Interviewer: An exposed phenylalanine sits among acidic residues on a helix of our target, a DUF6429 domain-containing protein from unclassified Elusimicrobiota. The binder is a nanobody, and both chains are numbered sequentially, without an antibody scheme.

Target: MTENDISEDLFEQELSLLLLYLASWTEGKGLAPRAWRNHRFEILRALTAKGYLFDSKGAKSVHLTAEGVAAAKELEKKYRRAADPARL

Starting nanobody: QVQLVEYGGGSVQAGGYLRLSCVASGSLFNLFFAGWYRQAPGKERELVASIFRRGSTNYADSVKGRFTISRDNAKNTVYLQMNSLKPEDTAVYYCAAVWNINRPALYWGQGTQVTVSS

The two are predicted to dock like this:
């Protein structure tokens, strides 16, 4: 259980970063992608500490950093083996 | 291969309720993640509700207190109970799931339309 707890913590962070990216939008050319804060605070804090997110003060959304986007794109390759109709 | 099929969409008047079902072709025993997303025309896709195997849940602020995600392993089904529906809940709803954290693959359903009229 403890080893699975650690693996599941990392899995939750990893998947949450990918999902934030897949549901992200940009509000203008050259602006960092934004995503809603529809994830646990502890997960958002961990991703921010890793340098993948910037947490906008008082906003309901976060920004993905360039490093966060790059990491999410690698995760997309990792998860791509399944069909993904949501990427219409 | 795992397949997910959404059921339970339809039209309902504001204040009504619907229960969406996401039926998996395989066992939910090792389901590590299930989530419901929605997308309205012209809007970004948004996470509505999710549940991880260890029981942590997430809800969009706009649905807290009205929607509940749950799962029934005997029926290989993930549910979204949608109460007190509003016109702004109108969207196509998709389920998503992950079974294997060592070689993860993100599976998506085809989507089911929910329409809430005032």
């Amino acid at each position: 259980m403890t080893e699975n707890d650690i693996s599941e913590d990392l899995f939750e962070q990893e998947l949450s970063l990918l999902l934030l990216y897949l549901a992200s939008w940009t509000e203008g050319k050259g602006l960092a992608p934004r995503a809603w804060r529809n994830h646990r605070f502890e997960i958002l804090r961990a991703l921010t500490a890793k340098g993948y997110l910037f947490d906008s003060k008082g906003a309901k959304s976060v920004h993905l950093t360039a490093e966060g986007v790059a990491a999410a794109k690698e995760l997309e390759k990792k998860y791509r083996r399944a069909a993904d109709p949501a990427r219409l | 291969q795992v397949q997910l099929v959404e059921y339970g969409g339809g039209s309902v008047q504001a204040g009504g309720y619907l229960r969406l079902s996401c039926v998996a072709s395989g066992s939910l025993f090792n389901l590590f993640f299930a989530g419901w997303y929605r997308q309205a025309p012209g809007k970004e896709r948004e996470l509505v509700a999710s549940i991880f195997r260890r029981g942590s849940t997430n809800y969009a602020d706009s649905v807290k207190g009205r929607f509940t995600i749950s799962r029934d392993n005997a029926k290989n089904t993930v549910y979204l109970q949608m109460n007190s529906l509003k016109p702004e809940d109108t969207a196509v709803y998709y389920c998503a799931a992950v079974w294997n954290i060592n070689r993860p693959a993100l599976y998506w359903g085809q989507g089911t339309q929910v329409t809430v009229s005032s």

How do they meet?

Designer: Every structure and binding outcome here is computed, not measured. That phenylalanine, target F11, forms a greasy patch with L15 and L19, covered by the binder's CDR1 and CDR3. CDR2 faces the target's acidic E8, D9 and E12, and the loop carrying R40. The best design so far serves as the template for each new one.

Interviewer: What does S56H do in CDR2?

Designer: Predicted affinity is higher, making this the template. Serine only grazes target E12 and R40, whereas histidine hydrogen-bonds to E12 and rests against R40. A polar, largely uncharged ring plausibly suits a spot between opposite charges.

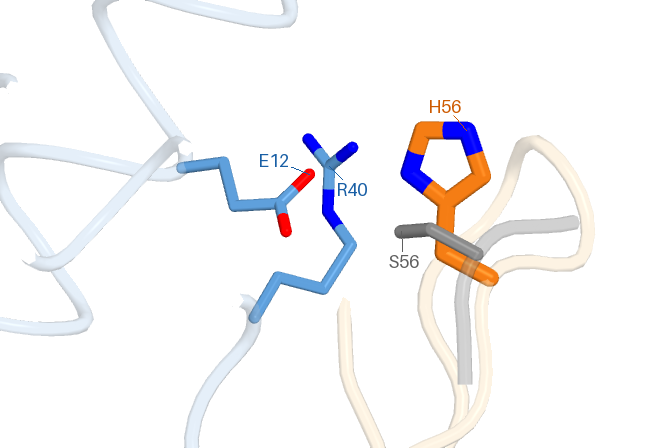
S56H beside target E12 and R40, with the old side chain gray, the new one orange and target residues blue. Dashes in these pictures mark polar contacts in a single prediction; the text follows the consensus of the predictions, so the two can differ.

Interviewer: And T57I+I101R, in CDR2 and CDR3?

Designer: Predicted affinity rises again, and both edits carry forward. R101 keeps isoleucine's contact with target F11 and adds a salt bridge to E8, as arginine's greasy stem and charged tip allow. I57 brushes target R40, where threonine had no steady contact. Binder R54 loses its bridges to E8 and E12. Neither edit can be credited alone.

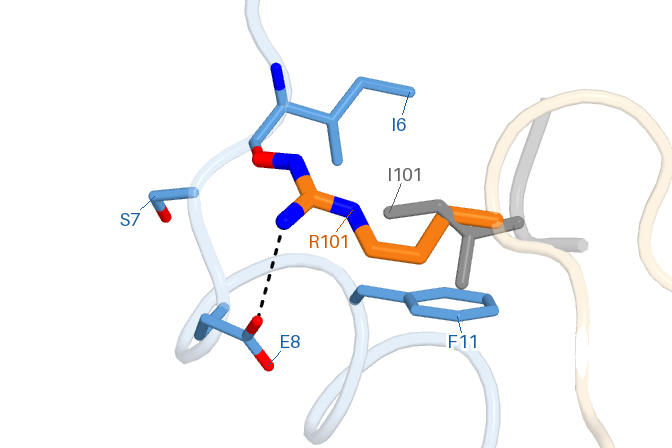
I101R with target S7, E8 and F11.

Interviewer: What about A105L in CDR3?

Designer: Predicted affinity is about the same, so the template stays. Alanine lies against target A82 and A83, while leucine only skims Y79, R80 and R81. Binder L106 gains a backbone hydrogen bond to Y79, so the changes may cancel.

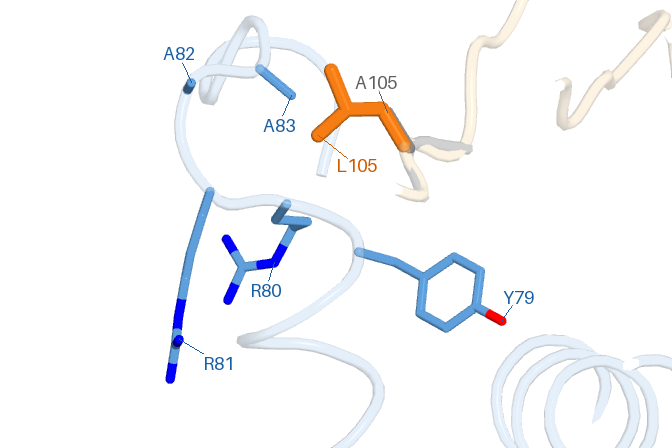
A105L with target Y79 through A83.

Interviewer: How does F52V+R54K+P104I fare, across CDR2 and CDR3?

Designer: Its predicted affinity is far lower. Valine hardly reaches target E12, which the phenylalanine ring leans on, and binder H56 loses its hydrogen bond there. Lysine preserves the salt bridge to target D9. I104 retains proline's contacts with target F11 and Y79 but loses K78. Shrinking residue 52 is a suspect, though losing proline's rigidity could also matter.

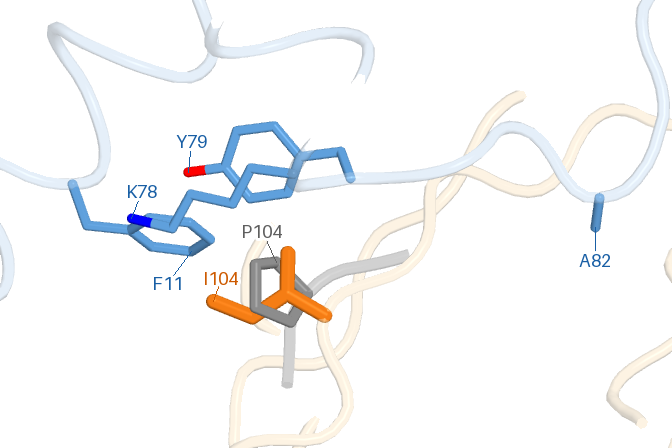
P104I with target F11, K78, Y79 and A82.

Interviewer: And F52L+R103E+Y107I, in the same loops?

Designer: Here too, predicted affinity drops sharply. Leucine still meets target E12, but the binder shifts and H56 again loses its bond to E12. E103 gives up arginine's faint contact with target A82, which I107 now touches, whereas tyrosine grazed A83. The ring at 52 may help seat CDR2, but its effect isn't isolated.

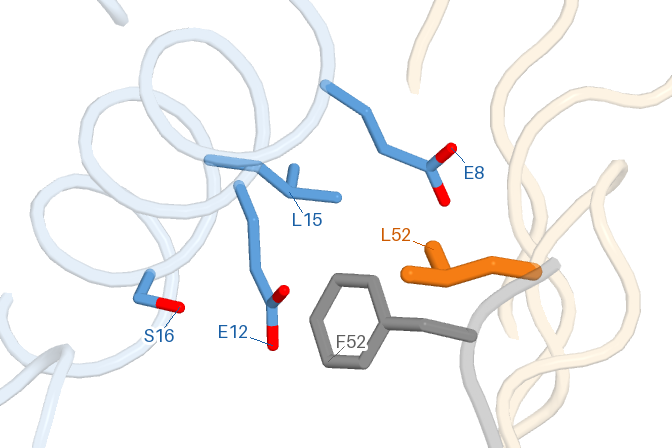
F52L with target E8, E12, L15 and S16.

Interviewer: What happens with R54S+R101Y+L106V?

Designer: Predicted affinity is lower. Serine gives up the salt bridge to target D9. Tyrosine keeps target F11 but trades the E8 bridge for a hydrogen bond to N4. In CDR3, leucine nestles against target L19 and Y79, while the shorter valine makes only glancing contacts, and the pose moves. Lost charge pairing and looser packing could both contribute.

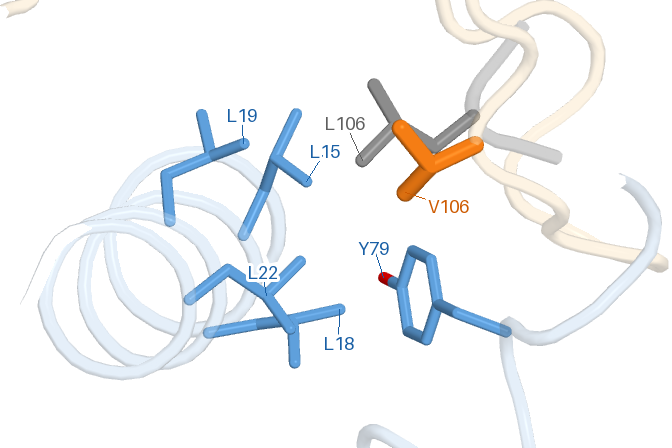
L106V with target L15, L18, L19, L22 and Y79.

Interviewer: What of F33M in CDR1, in the combination F33M+R103K+L106G?

Designer: Predicted affinity is far lower, and no binding arrangement is reliable enough to read new contacts from. In the template, F33 covers target L15 and L19, L106 covers L19 and Y79, and R103 only grazes A82. Flexible methionine and glycine, which has no side chain, probably leave the hydrophobic patch poorly covered.

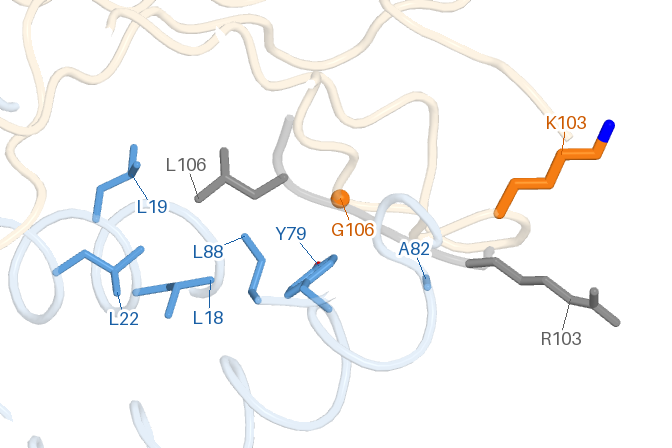
L106G and R103K with target L19, L22, Y79 and A82.

Interviewer: And F52D+R54N, both in CDR2?

Designer: Predicted affinity falls steeply, again without a trustworthy pose. The edits replace the ring against target E12 with a negative charge and remove the positive partner of target D9. Repulsion from this acidic helix is a reasonable inference.

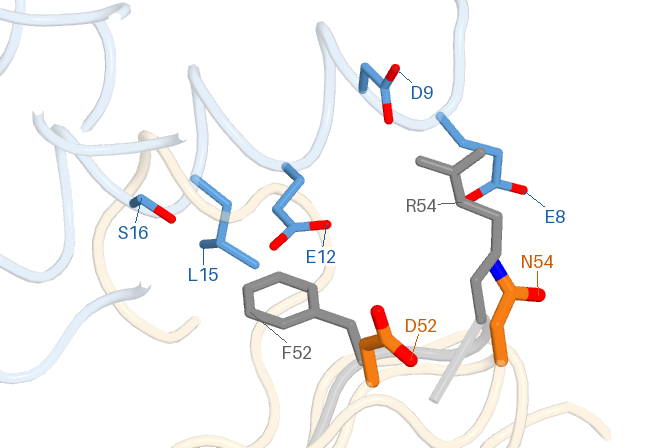
R54N and F52D laid onto the template's pose, with target E8, D9 and E12.

Interviewer: What does R101I+R103Y do in CDR3?

Designer: Predicted affinity is essentially unchanged, and the template stands. Isoleucine keeps target F11 but loses the E8 salt bridge, and Y103 has no lasting contact. The binder shifts, with framework R45 gaining a bridge to target D84. So the bridge from 101 looks dispensable, at least in this combination.

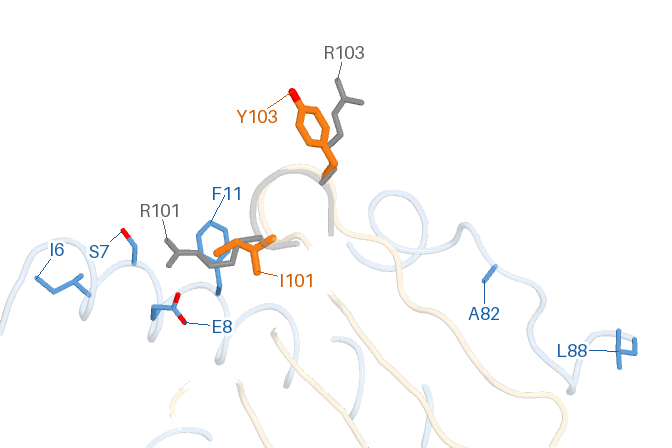
R101I and R103Y with target E8, F11 and A82.

Interviewer: How about H56S+I57L?

Designer: That lowers predicted affinity. Serine hydrogen-bonds to target E12 but loses the packing and hydrogen bond that histidine has with R40 in this template. L57 also loses isoleucine's light touch on R40. This fits the earlier gain from histidine, and suggests that reaching both target residues matters.

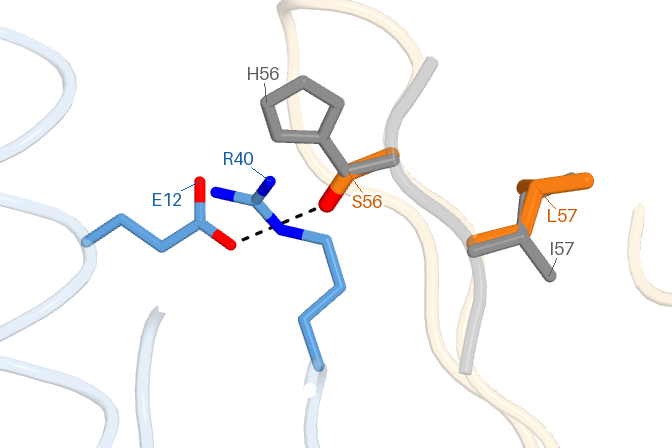
H56S and I57L with target E12 and R40.

Interviewer: And R53G alone, in CDR2?

Designer: Predicted affinity is lower. The salt bridge to target E8 vanishes, and glycine offers nothing in return. Binder F32 also slips off target E12 and L15, so R53 may help position the neighboring loop as well as supplying charge.

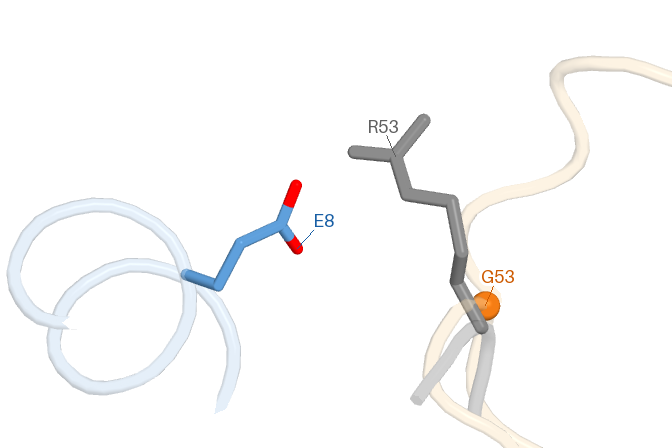
R53G with target E8.

Interviewer: What comes of F32N+H56R, in CDR1 and CDR2?

Designer: The pair gives lower predicted affinity. Phenylalanine spans target E8, F11, E12 and L15, but the small, polar asparagine keeps only F11, and the pose shifts. R56 forms salt bridges to target D9 and E12 while bringing its positive charge close to R40. Either edit could be responsible.

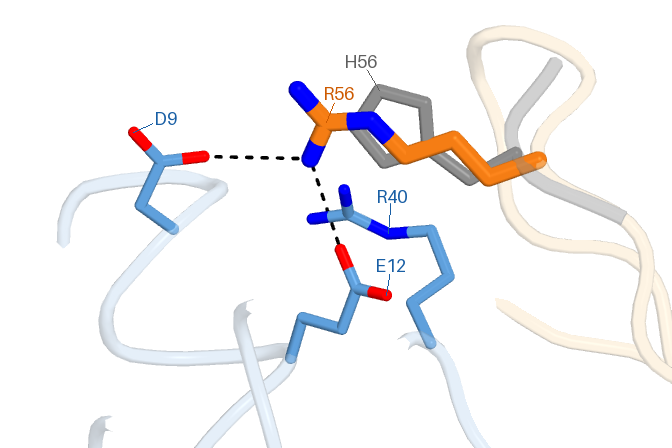
H56R, from F32N+H56R, with target D9, E12 and R40.

Interviewer: What about H56R by itself?

Designer: Predicted affinity is still lower than the template's, despite the bridges to target D9 and E12. Histidine hydrogen-bonds to target R40, whereas arginine crowds it with like charge. That repulsion may outweigh the new bridges.

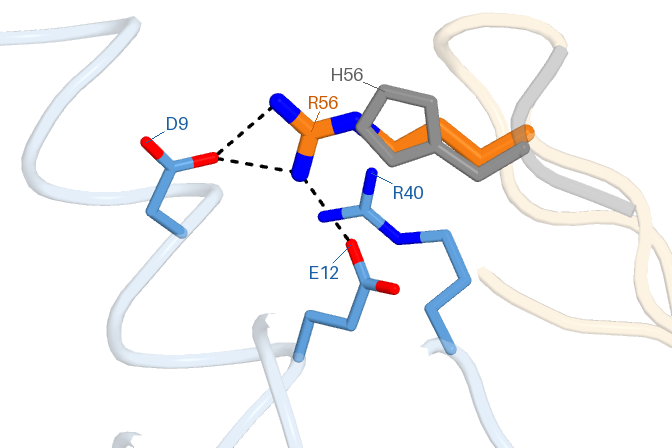
H56R with target D9, E12 and R40.

Interviewer: And F29L+Y59F, in CDR1 and CDR2?

Designer: Predicted affinity is higher, and this becomes the template. Residue 29 has no steady target contact either way, and F59 merely brushes target N38, where tyrosine had no lasting contact. Elsewhere, binder R54 gains a bridge to target D5 and R101 meets S7, while framework L47 loses its hydrogen bond to N38. The edited residues' own contacts don't explain the gain.

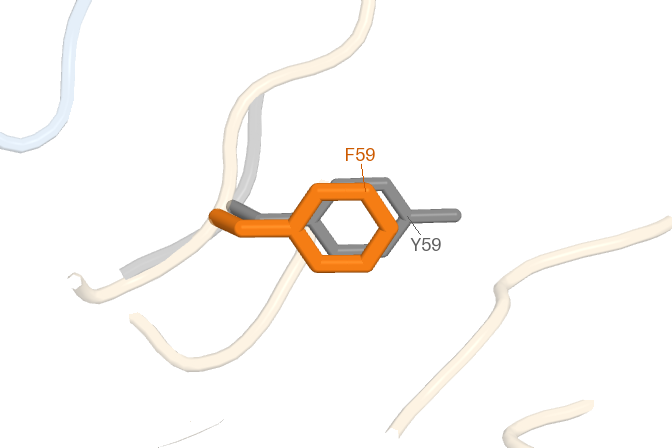
Y59F, with no target residue close enough to be drawn.

Interviewer: What does L28I+F32Y+A34G do, all in CDR1?

Designer: It raises predicted affinity, and all three edits join the template. Tyrosine keeps a ring against target E8 and F11, though it lets go of E12 and L15. Binder F52 now reaches F11, and R54 regains its bridge to E12. Positions 28 and 34 lack steady target contact before and after. The loops may settle differently, but no single edit can take the credit.

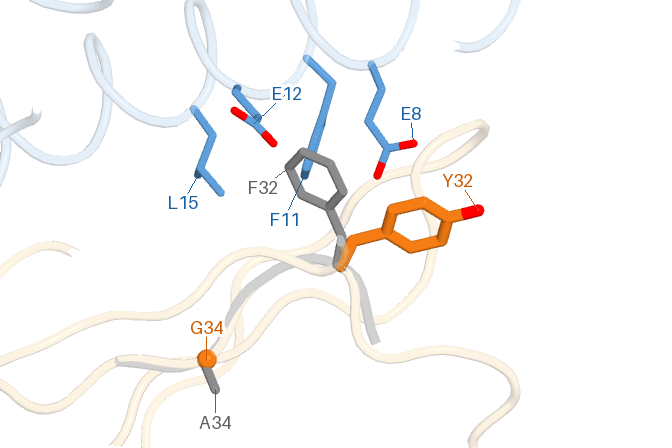
F32Y and A34G with target E8, F11, E12 and L15.

Interviewer: And H56R+R103E on this template?

Designer: Predicted affinity goes down. R56 again bridges to target D9 and E12 while sitting close to the positive R40. Residue 103 stays clear of the target as either arginine or glutamate. Given the result for H56R alone, position 56 is the likelier cause.

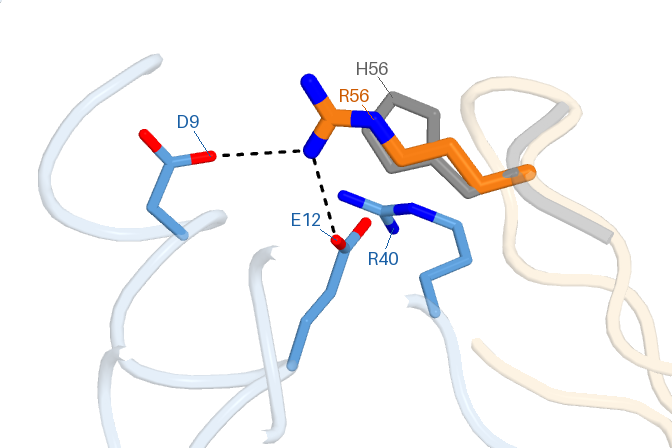
H56R, from H56R+R103E, with target D9, E12 and R40.

Interviewer: Which design comes out best overall?

Designer: The one carrying L28I+F29L+F32Y+A34G+S56H+T57I+Y59F+I101R. Its predicted affinity is far higher than the starting nanobody's, and its interface is modelled with confidence.

Final nanobody: QVQLVEYGGGSVQAGGYLRLSCVASGSILNLYFGGWYRQAPGKERELVASIFRRGHINFADSVKGRFTISRDNAKNTVYLQMNSLKPEDTAVYYCAAVWNRNRPALYWGQGTQVTVSS

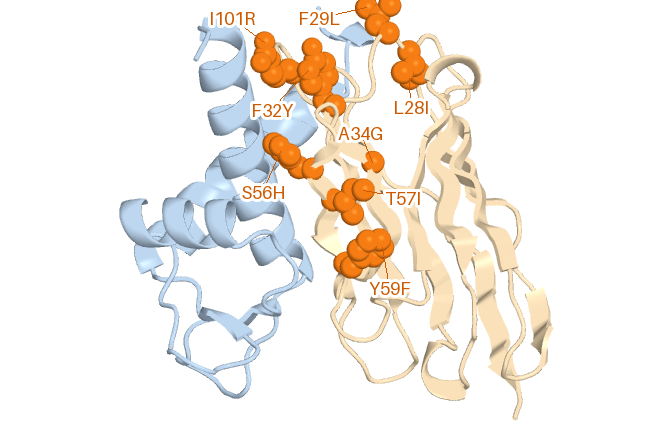
The whole final complex, target pale blue and binder pale orange, with side chains that differ from the start as orange spheres.

Interviewer: What does this target want from a binder?

Designer: The predictions favor hydrophobic cover for target F11, L15, L19 and Y79. The binder supplies it with rings at 32, 33 and 52, together with V98, P104 and L106, although the evidence for these comes from combined edits or contacts alone.

They also favor positive side chains facing target E8, D9 and E12. R53 has the most direct support, and R54 pairs with D9 and E12. Position 101 keeps its contact with F11 as either arginine or isoleucine. Between target E12 and R40, histidine at 56 does better than serine or arginine, while binder N58 holds the backbone of R40.

The predictions argue against stripping the charge from 53, placing arginine at 56, or combining an acid at 52 with loss of R54. Designs that shrink the side chains at 52 or 106, or remove the rings at 32 or 33, also have lower predicted affinity. An added salt bridge is favored only if the neighboring charges can accommodate it.